User: How does a nanobody hold on to a site where exposed hydrophobic side chains on helices lie beside charged and polar groups? It has to cover the former without leaving the latter short of partners. The target is a DUF1844 domain-containing protein from the PVC group.

Target sequence: MPEASFSFFVTTLAMQATIALGDVPEPQTNKSQENLPQAKFIVDTLGMLQEKTKGNLTQEEAALIEGVLYELRMSYVQKTGGKK

Starting nanobody: QVQLQESGGGSVQAGGSLKLSCAASGRTFSELAIGWFRQAPGQDREFVATIYPSGRTRYADSVKGRFTISRDNAKNTGYLQMNSLKPEDTAVYYCAAGRLIFPRYLGLVEYWGQGTQVTVSS

A model of the two together, with the target as the first chain:
Amino acid sequence: MPEASFSFFVTTLAMQATIALGDVPEPQTNKSQENLPQAKFIVDTLGMLQEKTKGNLTQEEAALIEGVLYELRMSYVQKTGGKK
Amino acid sequence: QVQLQESGGGSVQAGGSLKLSCAASGRTFSELAIGWFRQAPGQDREFVATIYPSGRTRYADSVKGRFTISRDNAKNTGYLQMNSLKPEDTAVYYCAAGRLIFPRYLGLVEYWGQGTQVTVSS
């Protein structure tokens, strides 16, 4: 059982976003479903968390959420067929 | 426990090609993203490419158009076709696998291979 931490929470949201993007199957069903509105909501939630925690993260925590947001935003743009 | 084993590295002249393989034992790749990273002497390990179970791919800008990542889930193997190789591609290439492979944060990679050397001569 992993400890409750910022890193675990961000990783959990990142996993949910990746599943919602349809890139990795849902672990319990092994089925892939794309839900772009849900993916966007999770990405926006991570962005809000980054802003609310600004100045209060360790270097490792900051690197994690920055890397997660960068990749998920790129993936979302790719899935929506544009560079927006 | 999953083990990843790279193969296909070696020495090649600039402009040449190599194909790297990454074989997994102990677990099926079909649920995991597969990625390739590389590390040149004195540098940090950098992202090369990833392929998701969906088939969606991502490439570092430095290799886009020259490298192609692919996977064969029946053989539990990922591949990296490297064409038009340049001396700056010289590095140890590492296979990575996991549900989350993010280019800018390596701490989420679940499994790493041991690395295979690629050397590109001028």
């Amino acid at each position: 059982m992993p400890e409750a931490s910022f890193s675990f929470f961000v990783t959990t949201l990142a996993m949910q976003a990746t599943i919602a993007l349809g890139d990795v199957p849902e672990p319990q069903t092994n089925k892939s479903q794309e839900n772009l509105p849900q993916a966007k909501f999770i990405v926006d939630t991570l962005g809000m968390l980054q802003e609310k925690t600004k100045g209060n993260l360790t270097q490792e925590e900051a690197a994690l959420i920055e890397g997660v947001l960068y990749e998920l935003r790129m993936s979302y743009v790719q899935k929506t067929g544009g560079k927006k | 426990q999953v083990q990843l084993q790279e193969s296909g590295g070696g020495s090649v002249q600039a402009g040449g090609s190599l194909k790297l393989s990454c074989a997994a034992s102990g677990r099926t790749f079909s649920e995991l993203a597969i990625g390739w990273f590389r590390q040149a002497p004195g540098q940090d390990r950098e992202f090369v490419a990833t392929i998701y179970p969906s088939g969606r791919t991502r490439y570092a800008d430095s290799v886009k158009g020259r490298f192609t990542i692919s996977r064969d889930n029946a053989k539990n193997t990922g591949y990296l076709q490297m064409n038009s190789l340049k001396p700056e591609d010289t590095a140890v290439y590492y296979c990575a696998a996991g549900r989350l492979i993010f280019p800018r944060y390596l701490g989420l990679v679940e499994y790493w291979g041991q690395g295979t050397q690629v050397t590109v001569s001028s």

Reply: The starting design divides the work between two loops. CDR3 covers nonpolar target residues, including A14, M15, L64 and V68, while CDR2 meets the target's D23, E71, S75, Q78 and K79. Numbering runs sequentially along each chain, without an antibody scheme. All structures and binding effects here are computed, not measured. Each mutant is made from, and compared with, the best design so far, called the working design.

User: What does L100W do in the binder's CDR3?

Reply: It is predicted to weaken binding greatly. L100 rests against the target's A14, M15 and T18, whereas the mutant cannot be placed reliably on the target. The indole may be too bulky for this spot, though there are no new contacts to confirm that.

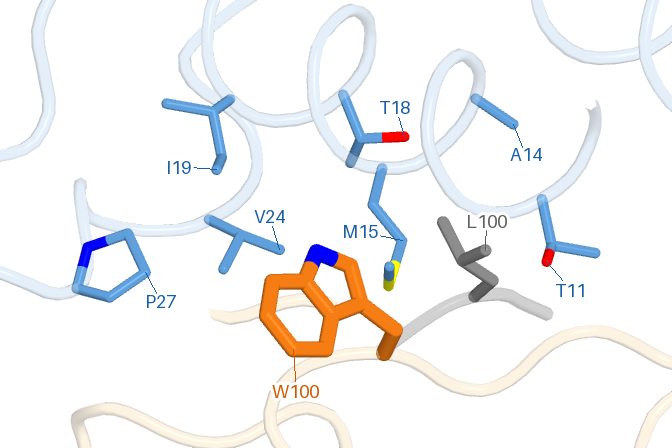
L100W near target A14, M15 and T18, with the old side chain gray, the new one orange and target residues blue. Here and below, any dashes link polar atoms that lie close in one sampled model; the text goes by what most predictions agree on, which may be fewer bonds.

User: What about F102W+Y105L?

Reply: This mutant is expected to be a much weaker binder. F102 lies against the target's A14, V68, E71 and L72, and Y105 against its A63 and L64. No dependable pose emerges after the edits, and their effects cannot be separated.

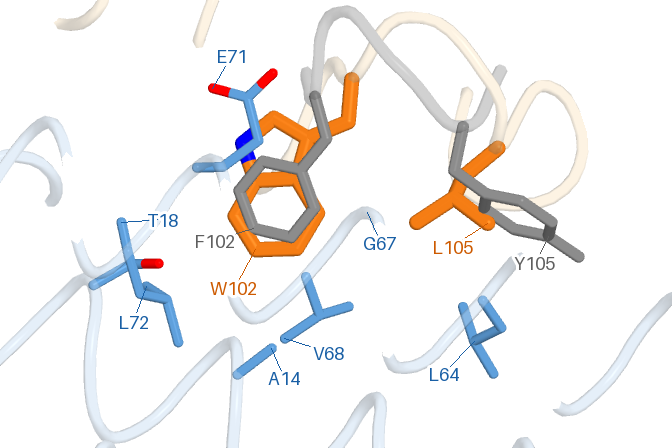
F102W+Y105L near target A14, L64, V68 and L72.

User: And R56G+L100N?

Reply: The predicted effect is negative. Glycine gives up R56's salt bridge to target D23 and hydrogen bonds to S75 and Q78, only grazing P25. The polar N100 keeps target M15 but loses A14 and T18. The binder shifts, its R58 pairing with D23 while its S54 loses a backbone hydrogen bond there. Either edit could be responsible.

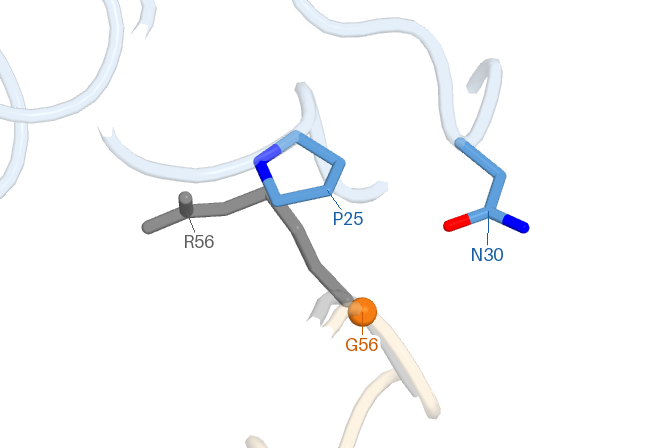
R56G near target P25 and N30, with the old binder laid onto the new pose.

User: How does L100F fare?

Reply: It scores below the working design. The ring keeps target M15 and T18 but loses A14, and binder Y105 leaves target A63. Hydrophobicity alone seems insufficient here; leucine's branched shape may matter too.

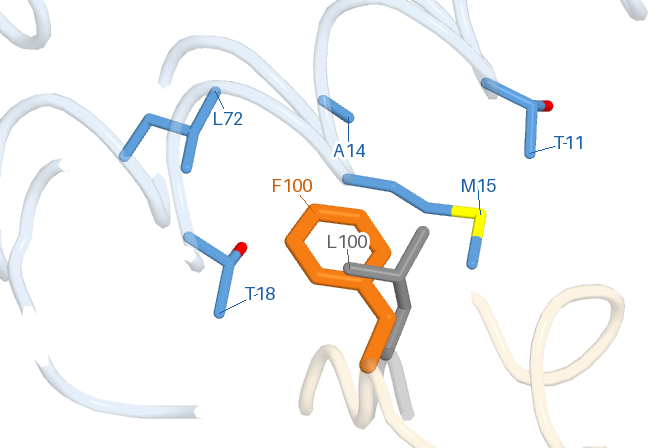
L100F near target A14, M15 and T18.

User: What happens with P103A?

Reply: This edit is predicted to strengthen binding, and it enters the working design. In CDR3, proline leans on target E71, whereas alanine hydrogen-bonds to it through the backbone. Replacing proline frees a backbone NH, which plausibly explains the gain, even though binder F102 loses contact with target L72.

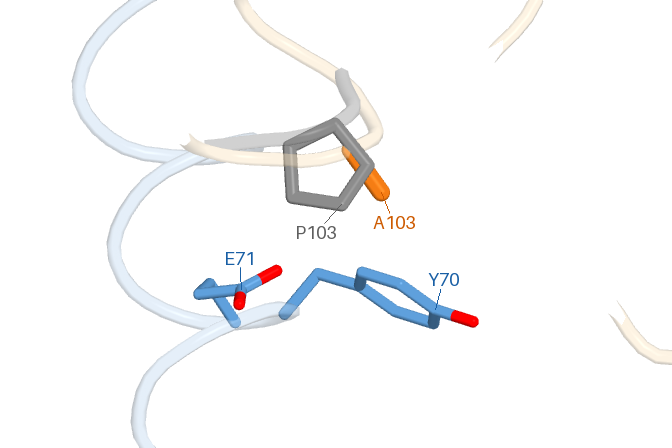
P103A beside target Y70 and E71.

User: What does L100Y do on that background?

Reply: The predicted effect is strongly negative. Tyrosine still touches target A14, M15 and T18, so its own contacts do not explain the drop. Elsewhere, binder R58 gains packing against target E71, but binder Y105 loses target E60 and A63. Accommodating the ring may disturb the rest of CDR3.

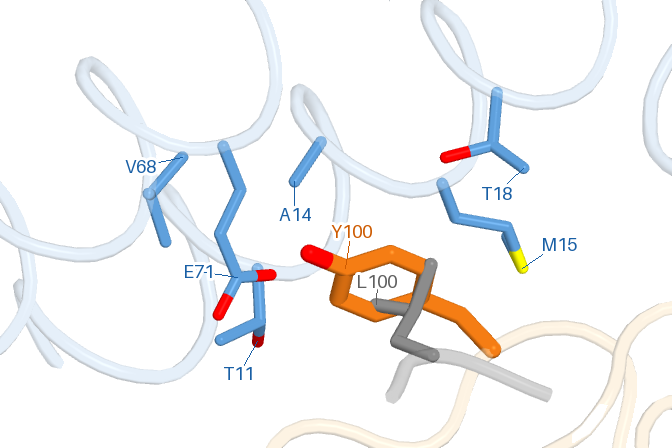
L100Y near target A14, M15 and T18.

User: What about Y52L+T57Q in CDR2?

Reply: The pair is predicted to weaken binding. Y52 spans the target's T18, D23 and V24, while the smaller leucine reaches only D23. T57's backbone hydrogen bond to target Q78 also disappears, and glutamine finds no lasting contact. Both losses could contribute.

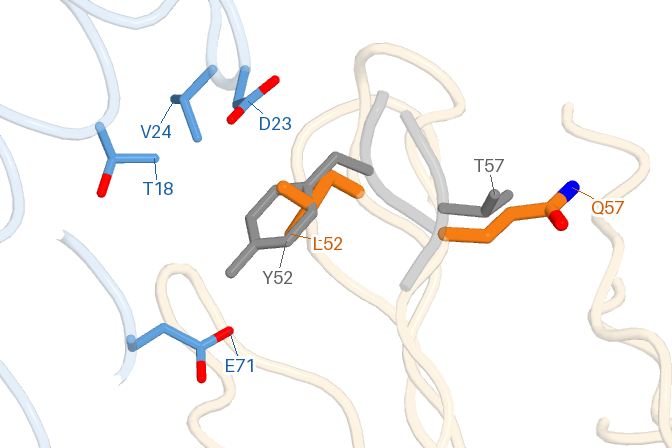
Y52L+T57Q near target T18, D23 and V24.

User: And Y105F?

Reply: This mutant is expected to be a weaker binder. In the working design, Y105 hydrogen-bonds to target E60 and sits against E60, A63 and L64. Phenylalanine keeps A63 and L64 but, lacking the hydroxyl, loses E60. That loss, with nothing gained in return, is the likely cost.

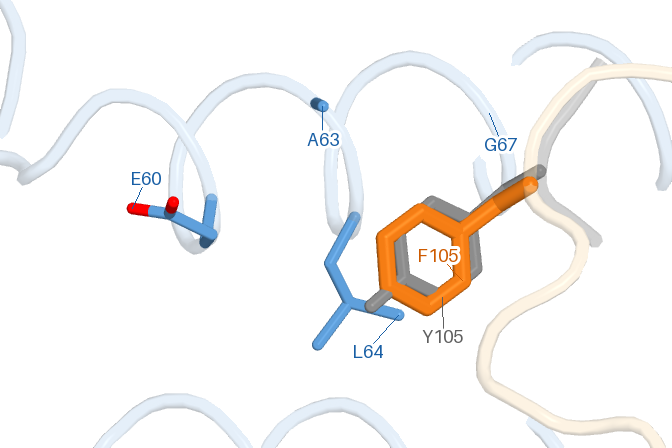
Y105F near target E60, A63 and L64.

User: How does R99H compare?

Reply: It scores below the working design. Both side chains touch target M15 from CDR3, so the local contact offers no explanation. Binder R58 gains packing with target E71, but binder P53 leaves target V24 and binder S54 loses a hydrogen bond to target D23, suggesting an indirect cost in CDR2.

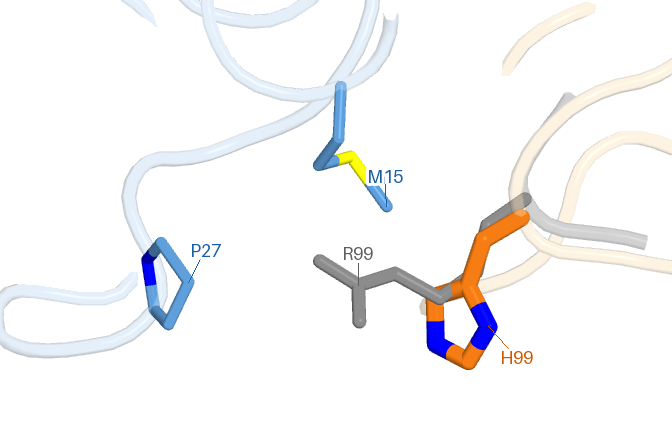
R99H near target M15 and P27.

User: What does F102H+R104L do?

Reply: It is predicted to weaken binding sharply. The more polar histidine trades target A14, V68 and E71 for contact with G67 and a hydrogen bond to its backbone. Leucine loses R104's contact with target Y70 and merely brushes A63. Binder L100 also leaves target M15 and T18. New polar links from CDR2 to target E71 apparently cannot replace the lost packing.

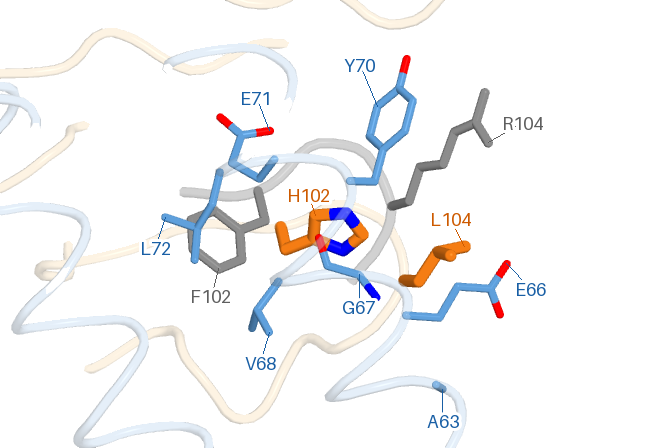
F102H+R104L near target G67, V68, Y70 and E71.

User: And R56M+F102W?

Reply: This mutant scores far below the working design. It has no trustworthy pose, so its contacts are unknown. Methionine cannot reproduce R56's salt bridge to target D23, and tryptophan may crowd the space by target A14 and V68. Both mutants containing F102W lack a reliable pose, which casts suspicion on that edit without isolating it.

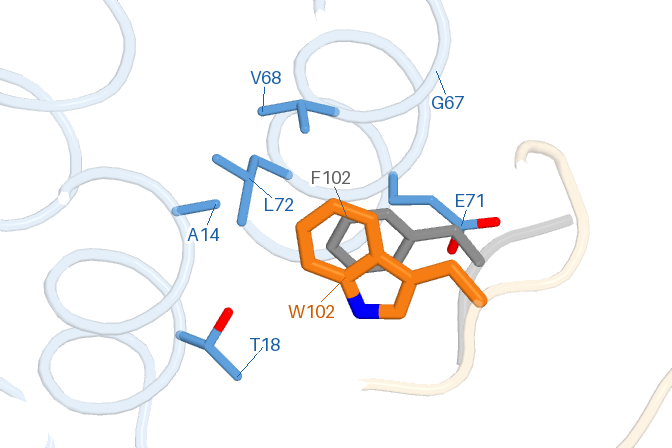
F102W near target A14, V68, E71 and L72.

User: What about Y105K?

Reply: The predicted effect is negative. Lysine could in principle pair with target E60, but it settles on no partner, and tyrosine's contacts with E60, A63 and L64 vanish. A flexible, charged side chain may prefer solvent to this partly nonpolar patch.

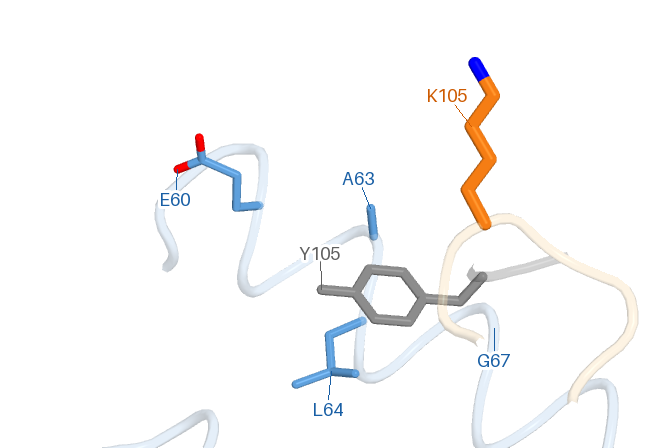
Y105K near target E60, A63 and L64.

User: What about Y105V?

Reply: This mutant is expected to be a stronger binder, so Y105V joins P103A in the working design. Valine exchanges target E60, A63 and L64 for G67. Binder F102 regains target L72 and binder R58 packs against target E71, although CDR2 loses some packing on target D23 and V24. A compact side chain may nestle against the helix where glycine leaves room, a compensation that phenylalanine and lysine do not show.

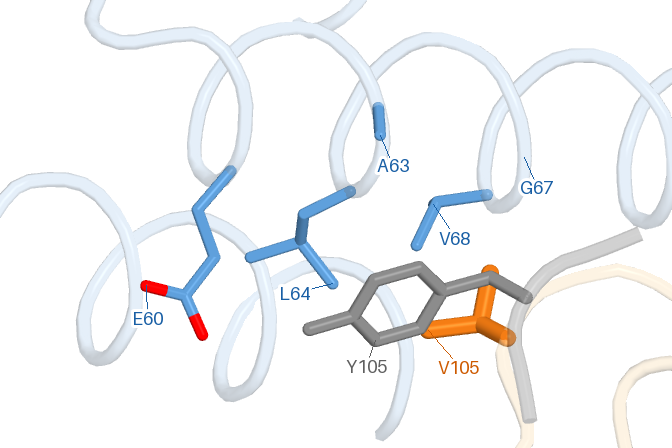
Y105V near target E60, L64 and G67.

User: How does I101V+L108Y fare in CDR3?

Reply: It is predicted to weaken binding substantially. I101 only skims target E71, and valine has no persistent contact. Y108 touches target T11 and L64, as leucine does. Nearby, binder L100 swaps target T18 for T11, binder F102 loses target A14, and binder R99 loses a hydrogen bond to the backbone of target P25. The cost may lie in how the loop sits.

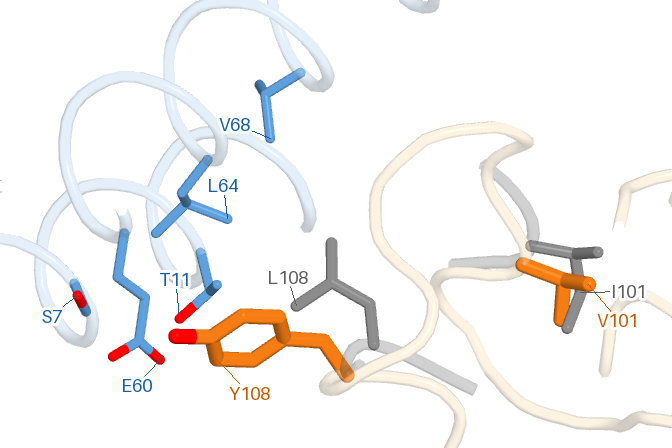
I101V+L108Y near target T11, L64 and V68.

User: And R56S+I101V?

Reply: The pair scores below the working design. Serine hydrogen-bonds to target D23 and K79, replacing arginine's salt bridge to D23 and hydrogen bonds to S75 and Q78. V101, like isoleucine, hardly reaches target E71. Binder R58 gains target S75 but loses packing on E71, and binder T57 loses its backbone bond to target Q78. Neither edit can be singled out.

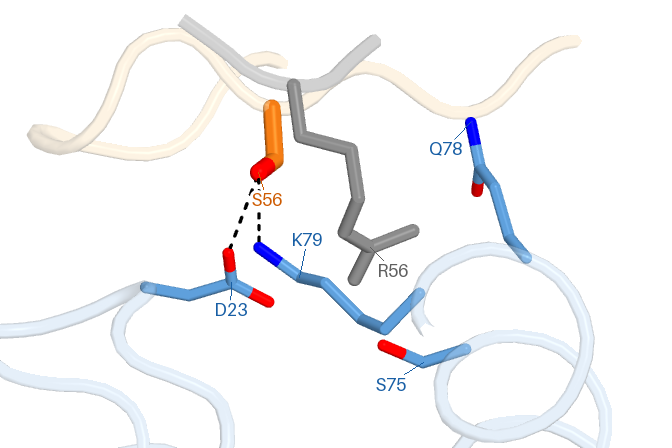
R56S near target D23, S75, Q78 and K79.

User: And R56S+L108Y?

Reply: The predicted effect is positive, and both edits are kept. S56 again hydrogen-bonds to target D23 and K79, and arginine's positive charge no longer sits beside that lysine. Y108 keeps target T11 and L64, adding a hydrogen bond to T11 and contact with V68. Binder S54 trades a hydrogen bond to target D23 for one to G22's backbone.

Each of these edits scores below the working design when paired with I101V. That suggests I101 supports the loop's shape, although none of the three is tested alone.

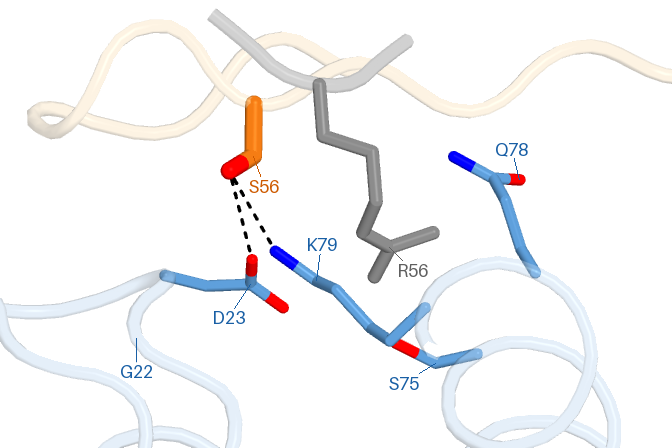
R56S near target G22, D23 and K79.

User: Which design comes out best overall?

Reply: P103A+Y105V+R56S+L108Y, which is expected to be a much stronger binder than the start and has a confidently predicted interface.

Final sequence: QVQLQESGGGSVQAGGSLKLSCAASGRTFSELAIGWFRQAPGQDREFVATIYPSGSTRYADSVKGRFTISRDNAKNTGYLQMNSLKPEDTAVYYCAAGRLIFARVLGYVEYWGQGTQVTVSS

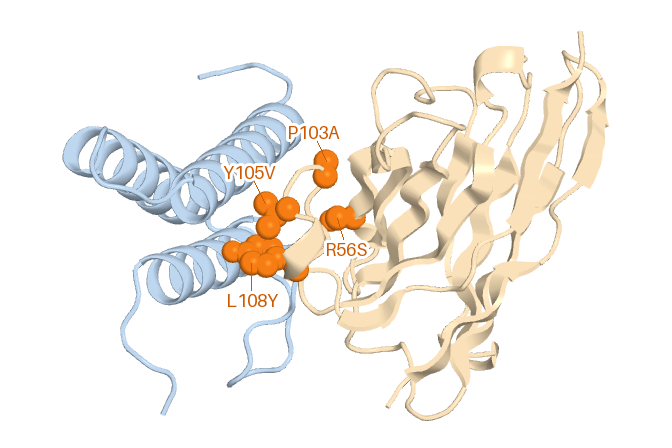
The whole final complex, with the target pale blue, the binder pale orange and side chains that differ from the start as orange spheres.

User: What does this target want from a binder?

Reply: The predictions favor a closely fitted hydrophobic center in CDR3: L100 against target A14, M15 and T18, and F102 against target A14, V68, E71 and L72. Around it, they favor A103, whose backbone can bond to target E71, and a compact V105, which in the final design meets target L64, G67 and V68.

Toward the edges, they favor the combination of Y108, bonding to target T11, and a small, neutral S56 between target D23 and K79. In CDR2, the best design also retains aromatic Y52 over target T18, D23 and V24, hydrogen bonds from S54 and T57, and R58's salt bridge to target E71.

The predictions argue against aromatic rings at binder position 100, phenylalanine or lysine at 105, and histidine at 99. On the less direct evidence of paired edits, they also discourage replacing F102 or Y52, or shortening I101, even though that residue scarcely contacts the target.